Changes to a nanobody designed against Bem1

The target is the Bem1 protein of Saccharomyces cerevisiae.

Target sequence: GAMGSSTSGLKTTKIKFYYKDDIFALMLKGDTTYKELRSKIAPRIDTDNFKLQTKLFDGSGEEIKTDSQVSNIIQAKLKISVHDI

Starting nanobody, numbered sequentially along the chain: QVQLQESGGGLVQAGGSLRLSCAASGSSISNAIVGWYRQAPGKEREFVAAIAVNNIKIYADSVKGRFTISRDNAKNTVYLQMNSLKPEDTAVYYCAVKLSAESDETYWGQGTQVTVSS

A model of the two together, with the target as the first chain:
Amino acid sequence: GAMGSSTSGLKTTKIKFYYKDDIFALMLKGDTTYKELRSKIAPRIDTDNFKLQTKLFDGSGEEIKTDSQVSNIIQAKLKISVHDI
Amino acid sequence: QVQLQESGGGLVQAGGSLRLSCAASGSSISNAIVGWYRQAPGKEREFVAAIAVNNIKIYADSVKGRFTISRDNAKNTVYLQMNSLKPEDTAVYYCAVKLSAESDETYWGQGTQVTVSS
Repeated sequence: GAMGSSTSGLKTTKIKFYYKDDIFALMLKGDTTYKELRSKIAPRIDTDNFKLQTKLFDGSGEEIKTDSQVSNIIQAKLKISVHDI
Repeated sequence: QVQLQESGGGLVQAGGSLRLSCAASGSSISNAIVGWYRQAPGKEREFVAAIAVNNIKIYADSVKGRFTISRDNAKNTVYLQMNSLKPEDTAVYYCAVKLSAESDETYWGQGTQVTVSS
């Protein structure tokens, strides 16, 4: 979890994640970092060994590796697929 | 509920440029995710590029730096500017639309042929 007293007026956005046959959602602030995102996903899937991709049309998309990609996904309300490594 | 018409394909020499258009009718695409896929003979269809709300743009690694996707909401049209074309870009290019990020339904165009000669 986040430490400190960081208070933000940023709204949260519901982002869906697809992992194997499971679907879960997280409420993410627009300034969520890549590291923060991974720390929120890991406990839901019980591993730190995964990669993230945008889930577009029939599942193809760009691998997510940077803070700016995470920000873009949240702004555009894109779905994310989670893949074991 | 939405009809898509691709245009702008054709024959071009390697190193050349083409601009593809995907004109939508029946529904506005201003809040849609619009993408381009391509399929060469004997190969699987592959993702090329997409544009989402707030002009968020996503590209396949193979086209980054050469292709640019854009949207003109007034014309209800998405464009794919293809520069520095290679013979490997030869394919039928298809436009795809999801009317919102939350939608599971994808609408497809009929495709436009792009042929890049060496």

All structures and binding outcomes here are computed predictions, not measurements.

How does the starting binder respond to G35R in CDR1 and I56R in CDR2?

Result: Predicted affinity falls sharply. Binder G35 grazes target F57 and binder I56 rests against target N72 and A76, but the candidate has no reliable placement. Two long, charged side chains may be hard to accommodate. The starting design remains the reference, the best so far.

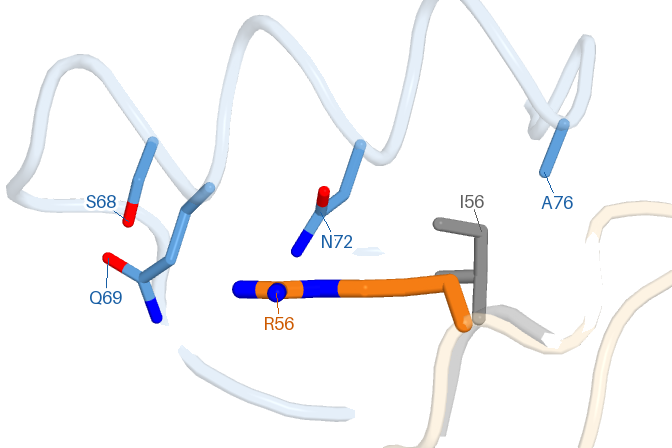
I56R overlaid on the earlier pose near target S68, Q69, N72 and A76, with the old side chain gray, the new one orange and target residues blue. Throughout, dashed lines are the polar contacts of just the one model drawn; the description keeps to bonds found in a majority of the models.

What happens with I33V in CDR1 and I58G in CDR2?

Result: Computed binding goes up, and both changes enter the reference. Binder V33 keeps target F57 but loses L78, while the glycine gives up packing against target L56 and E62. The pose shifts: binder Y37 gains hydrogen bonds to target D58, and binder F47 moves from target L56 to F57. Smaller side chains may permit this seating, which apparently outweighs a lost salt bridge from binder K64 to target E62.

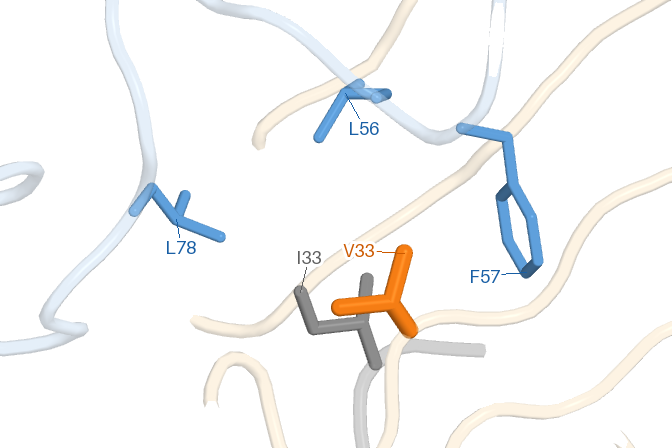
I33V beside target L56, F57 and L78.

What follows from G58A in CDR2 with V97T and K98S in CDR3?

Result: This candidate is predicted to bind far worse. In the reference, binder G58 skims the target loop at L56, S60 and G61, and binder V97 and K98 adjoin target F57. Alanine might crowd that loop, but without a dependable pose the cause stays open.

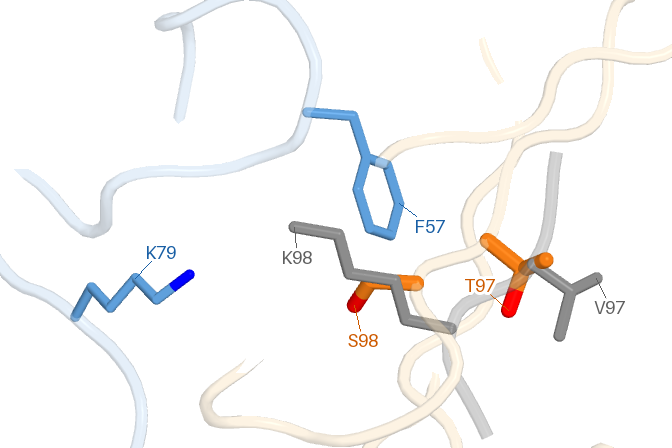
K98S and V97T near target F57 and K79.

How does V33A in CDR1 fare alongside K98R in CDR3?

Result: Computed binding goes down steeply. Both positions still touch target F57, and the arginine avoids the lysine's close approach to the like-charged target K79. These contacts do not explain the loss.

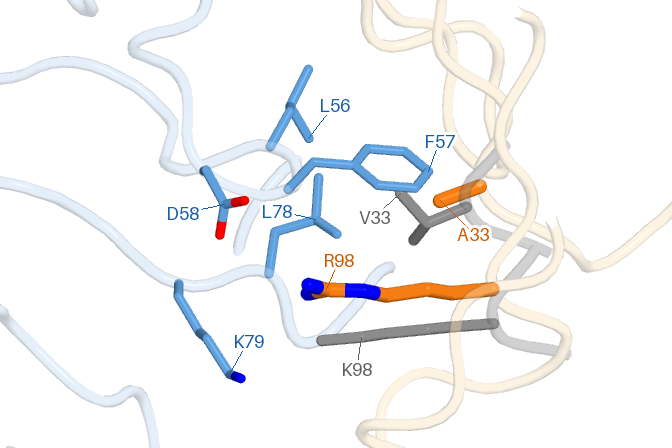
K98R and V33A with target L56, F57, D58, L78 and K79.

What about V33F in CDR1 with G58S in CDR2?

Result: There is a large fall in predicted affinity. Binder V33 sits against target F57 and binder G58 beside the same loop, whereas the candidate cannot be placed with confidence. Both changes add bulk, so crowding is plausible.

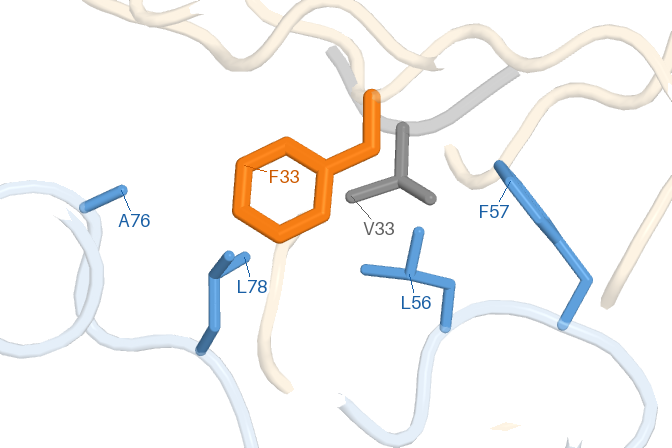
V33F among target L56, F57, A76 and L78.

What does the single CDR3 change E102Y do?

Result: The candidate is predicted to bind worse. Binder E102 forms a salt bridge with target K77. Tyrosine instead lies against target K16, K77 and K79 and hydrogen bonds to the K16 backbone, while binder N54 loses its bond to the backbone of target N72. The broader contact seems not to repay these losses.

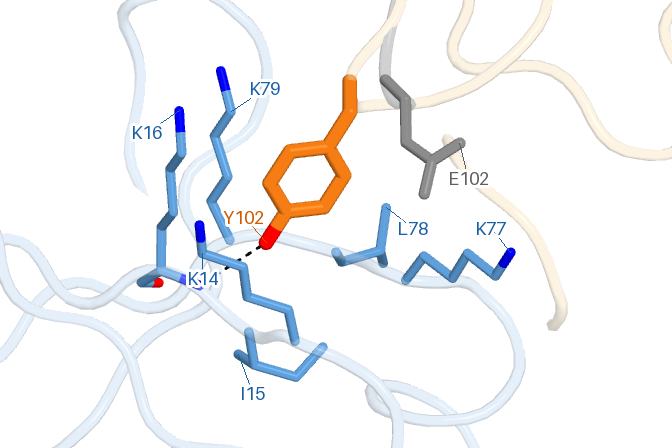
E102Y near target K16, K77 and K79.

How does N54H in CDR2 affect the design?

Result: Predicted affinity rises, and H54 joins the reference. Histidine stays against target N72, trading asparagine's hydrogen bond to that residue's backbone for one to target Q75. A polar ring may span this stretch of helix better. Elsewhere, binder F47 gains contact with target D58, and binder I56 leaves target N72 and I73.

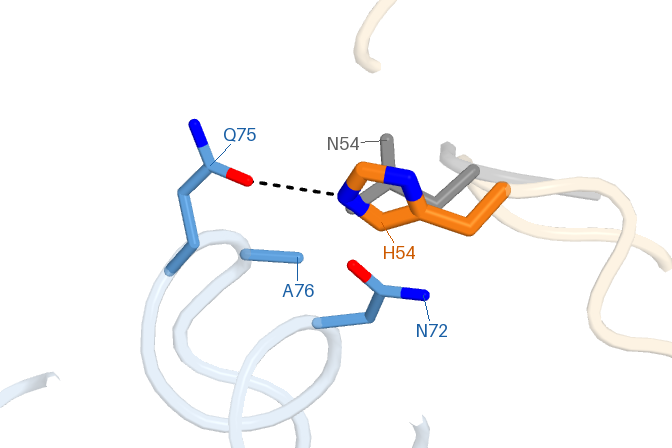
N54H beside target N72, Q75 and A76.

What comes of combining A50D in CDR2 with E102R in CDR3?

Result: Computed binding drops a long way, and no trustworthy pose emerges. Binder A50 nestles against target L56 and F57, a nonpolar setting likely to disfavor aspartate. Arginine also reverses the charge that pairs with target K77. Either change could be responsible.

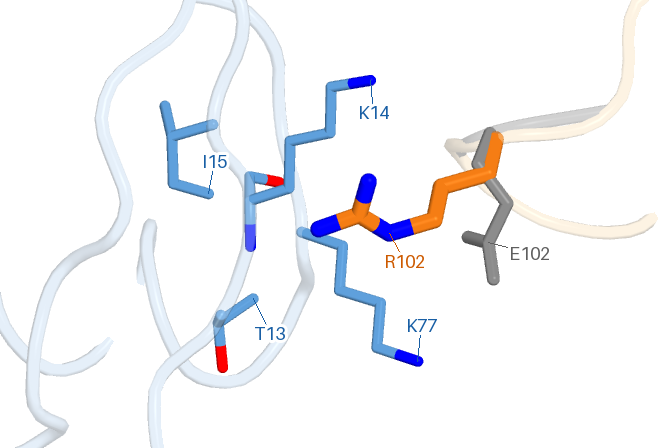
E102R overlaid on the earlier pose, with target T13, K14, I15 and K77.

With H54 now in the binder, what does E102Y in CDR3 do?

Result: It is predicted to bind far worse. Tyrosine touches only target K77 and cannot form glutamate's salt bridge. As this lone change loses in both backgrounds, the negative charge probably matters near the target's lysines.

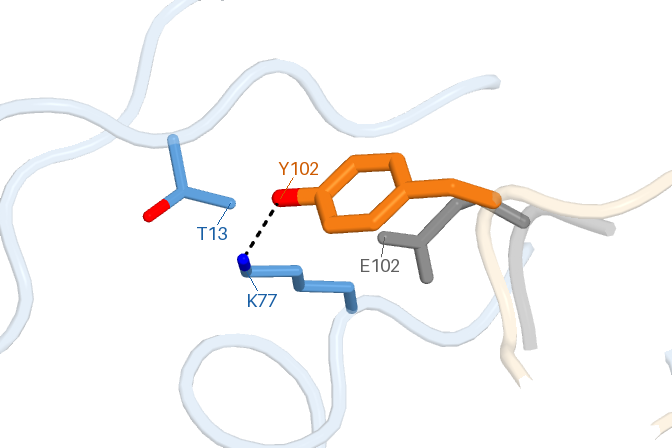
E102Y beside target T13 and K77.

How does the binder take I56G in CDR2 plus A101L and E102S in CDR3?

Result: Predicted affinity falls steeply. In the reference, binder I56, A101 and E102 meet target T54, L78 and K77 respectively. The candidate's placement is uncertain, so lost packing, added bulk and the missing charge all remain possible causes.

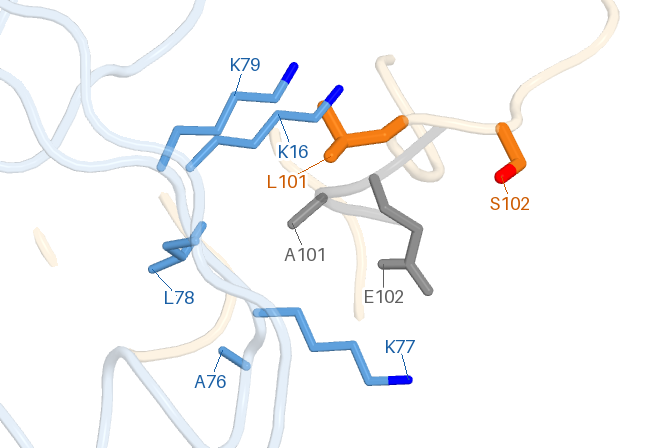
A101L and E102S overlaid on the earlier pose, near target K16, K77, L78 and K79.

What is the effect of G35A, G58D and T106N, one in each CDR?

Result: Computed binding goes down sharply. Binder A35 and N106 press more closely on target F57 than their predecessors, but binder A50 loses that contact and binder Y37 loses its bond to the backbone of target D58. The new aspartate grazes target E62, where like charges may repel.

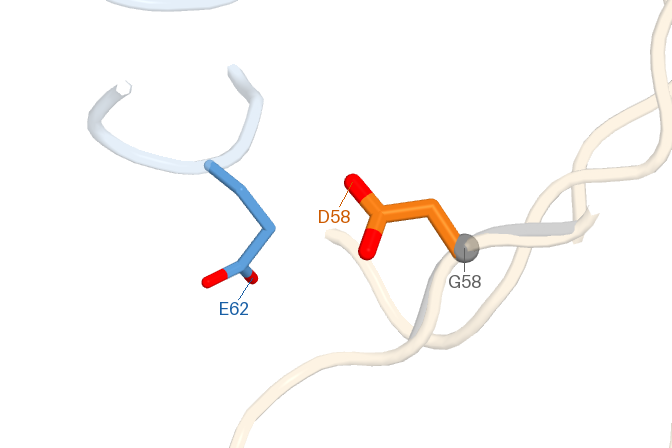
G58D near target E62, with the old binder overlaid on the new pose.

What happens when V33I in CDR1 accompanies H54P in CDR2?

Result: The pair is predicted to bind much worse. Isoleucine keeps target F57 and regains L78. Proline stays against target N72 but cannot supply histidine's hydrogen bond to Q75, and it may also constrain CDR2. The two effects are not separated here.

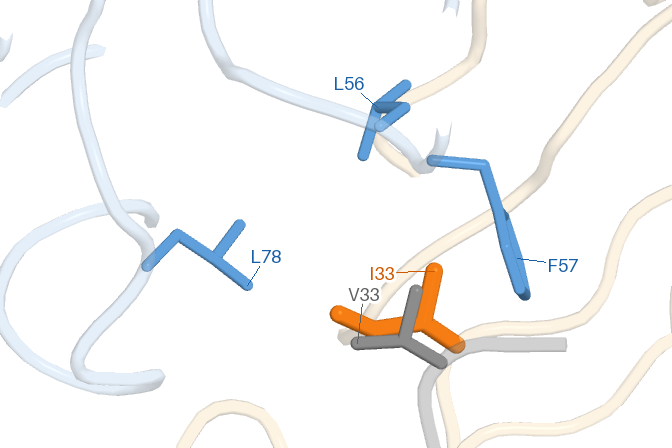
V33I beside target L56, F57 and L78.

How do the CDR2 changes A50G and G58D fare together?

Result: Predicted affinity falls a long way. Without its methyl group, binder position 50 loses target F57 and only brushes L56. The aspartate settles against target L56 and G61, bringing negative charge to an already acidic loop. Both effects could hurt, despite a new contact between binder V33 and target L56.

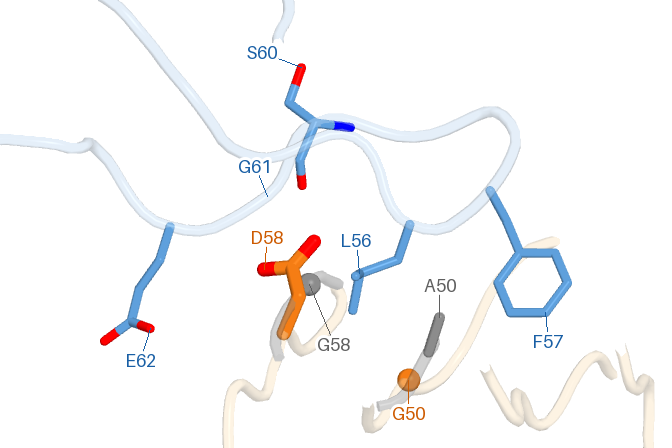
G58D and A50G with target L56, F57, S60, G61 and E62.

What do V34A in CDR1 and K57I in CDR2 do?

Result: Computed binding is about the same, and the reference stands. Binder position 34 only grazes target F57 either way. Binder I57 lightly touches target L56, G61 and E62 and lacks the lysine's backbone hydrogen bond to E62, suggesting that this bond is dispensable.

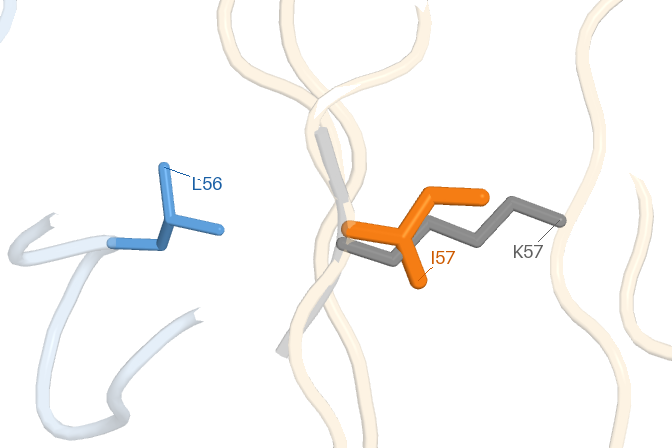
K57I near target L56.

What follows from A32S in CDR1, H54Y in CDR2 and K98S in CDR3?

Result: The candidate is predicted to bind better, and all three changes enter the reference. Binder position 32 has no lasting target contact before or after. Tyrosine preserves the packing against target N72 and the hydrogen bond to Q75. Binder S98 keeps target F57 while removing a positive charge near target K79.

That removal may help CDR3 settle, since binder D104 gains salt bridges to target K16 and K79 and the backbone of binder S103 bonds to target K79. No single change can take the credit, however, and K98S also appears in an earlier losing combination.

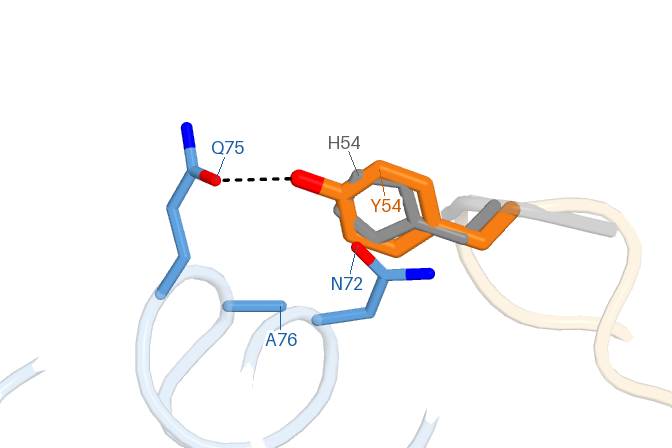
H54Y beside target N72, Q75 and A76.

How does the design respond to A50S and I56T in CDR2 with S103G in CDR3?

Result: Computed binding goes down heavily, with no convincing pose. The CDR2 changes put hydroxyl groups where nonpolar side chains meet target L56, F57 and T54. Glycine could in principle keep the backbone bond to target K79, but may loosen CDR3.

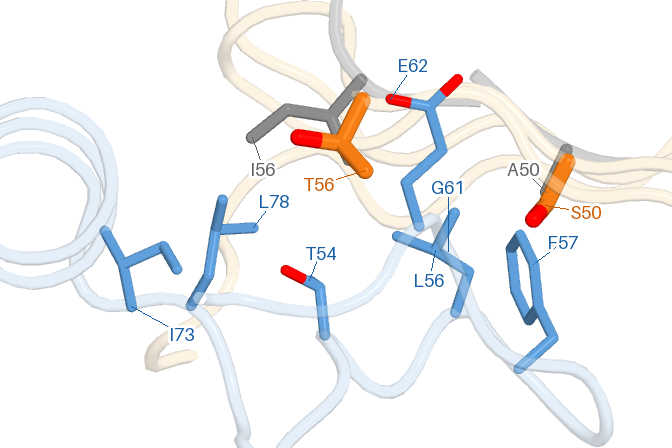
I56T and A50S overlaid on the earlier pose, near target T54, L56 and F57.

What does A52K in CDR2 do on its own?

Result: Predicted affinity falls sharply. Binder A52 lies just within reach of target L56 and L78, and the candidate finds no reliable placement. A long, charged lysine probably fits poorly beside these leucines.

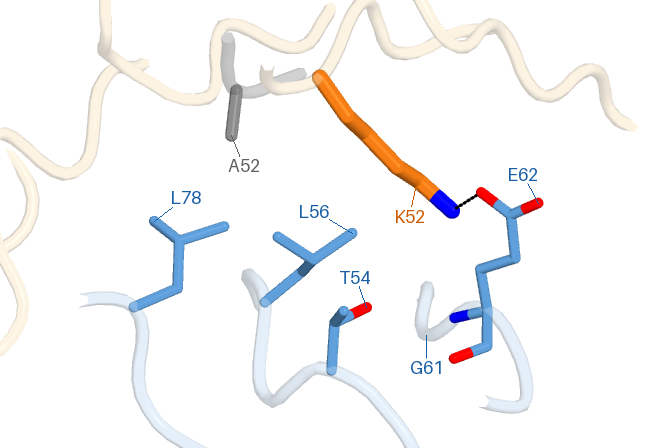
A52K with target T54, L56, G61, E62 and L78.

The best design overall carries A32S, I33V, N54Y, I58G and K98S, and is predicted to bind far better than the start, with a confidently modelled interface.

Final sequence: QVQLQESGGGLVQAGGSLRLSCAASGSSISNSVVGWYRQAPGKEREFVAAIAVYNIKGYADSVKGRFTISRDNAKNTVYLQMNSLKPEDTAVYYCAVSLSAESDETYWGQGTQVTVSS

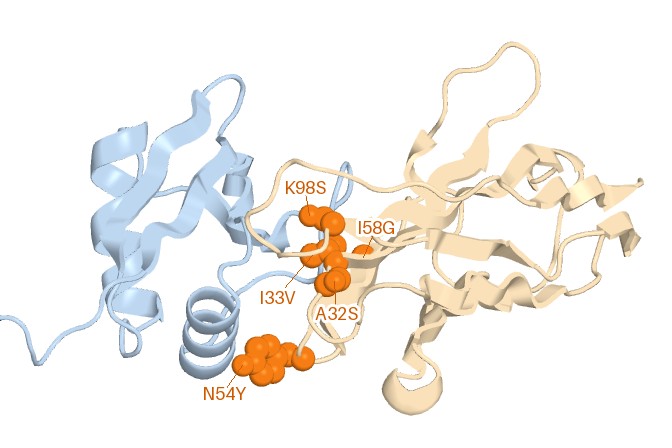
The final complex, with the target pale blue, the binder pale orange and side chains that differ from the start as orange spheres.

The predictions favor a binder that surrounds target F57 with aromatic side chains, Y37 and F47, and compact ones, V33, A50, A96 and S98. Binder Y37 also hydrogen bonds to target D58. Beside this loop they favor glycine at binder position 58, although every alternative comes with other changes.

On the target helix, they favor a hydrogen-bonding ring at binder position 54 that reaches target N72 and Q75. Facing target K16, K77 and K79, they favor an acidic CDR3 that keeps E102 and D104. Binder I56 and A101 add nonpolar contacts with target T54 and L78.

The clearest things to avoid, from single changes, are lysine at binder position 52 and tyrosine at 102. Combined changes also suggest avoiding any replacement of binder A50 or I56, larger residues at 35 or 58, departures from valine at 33, and proline at 54.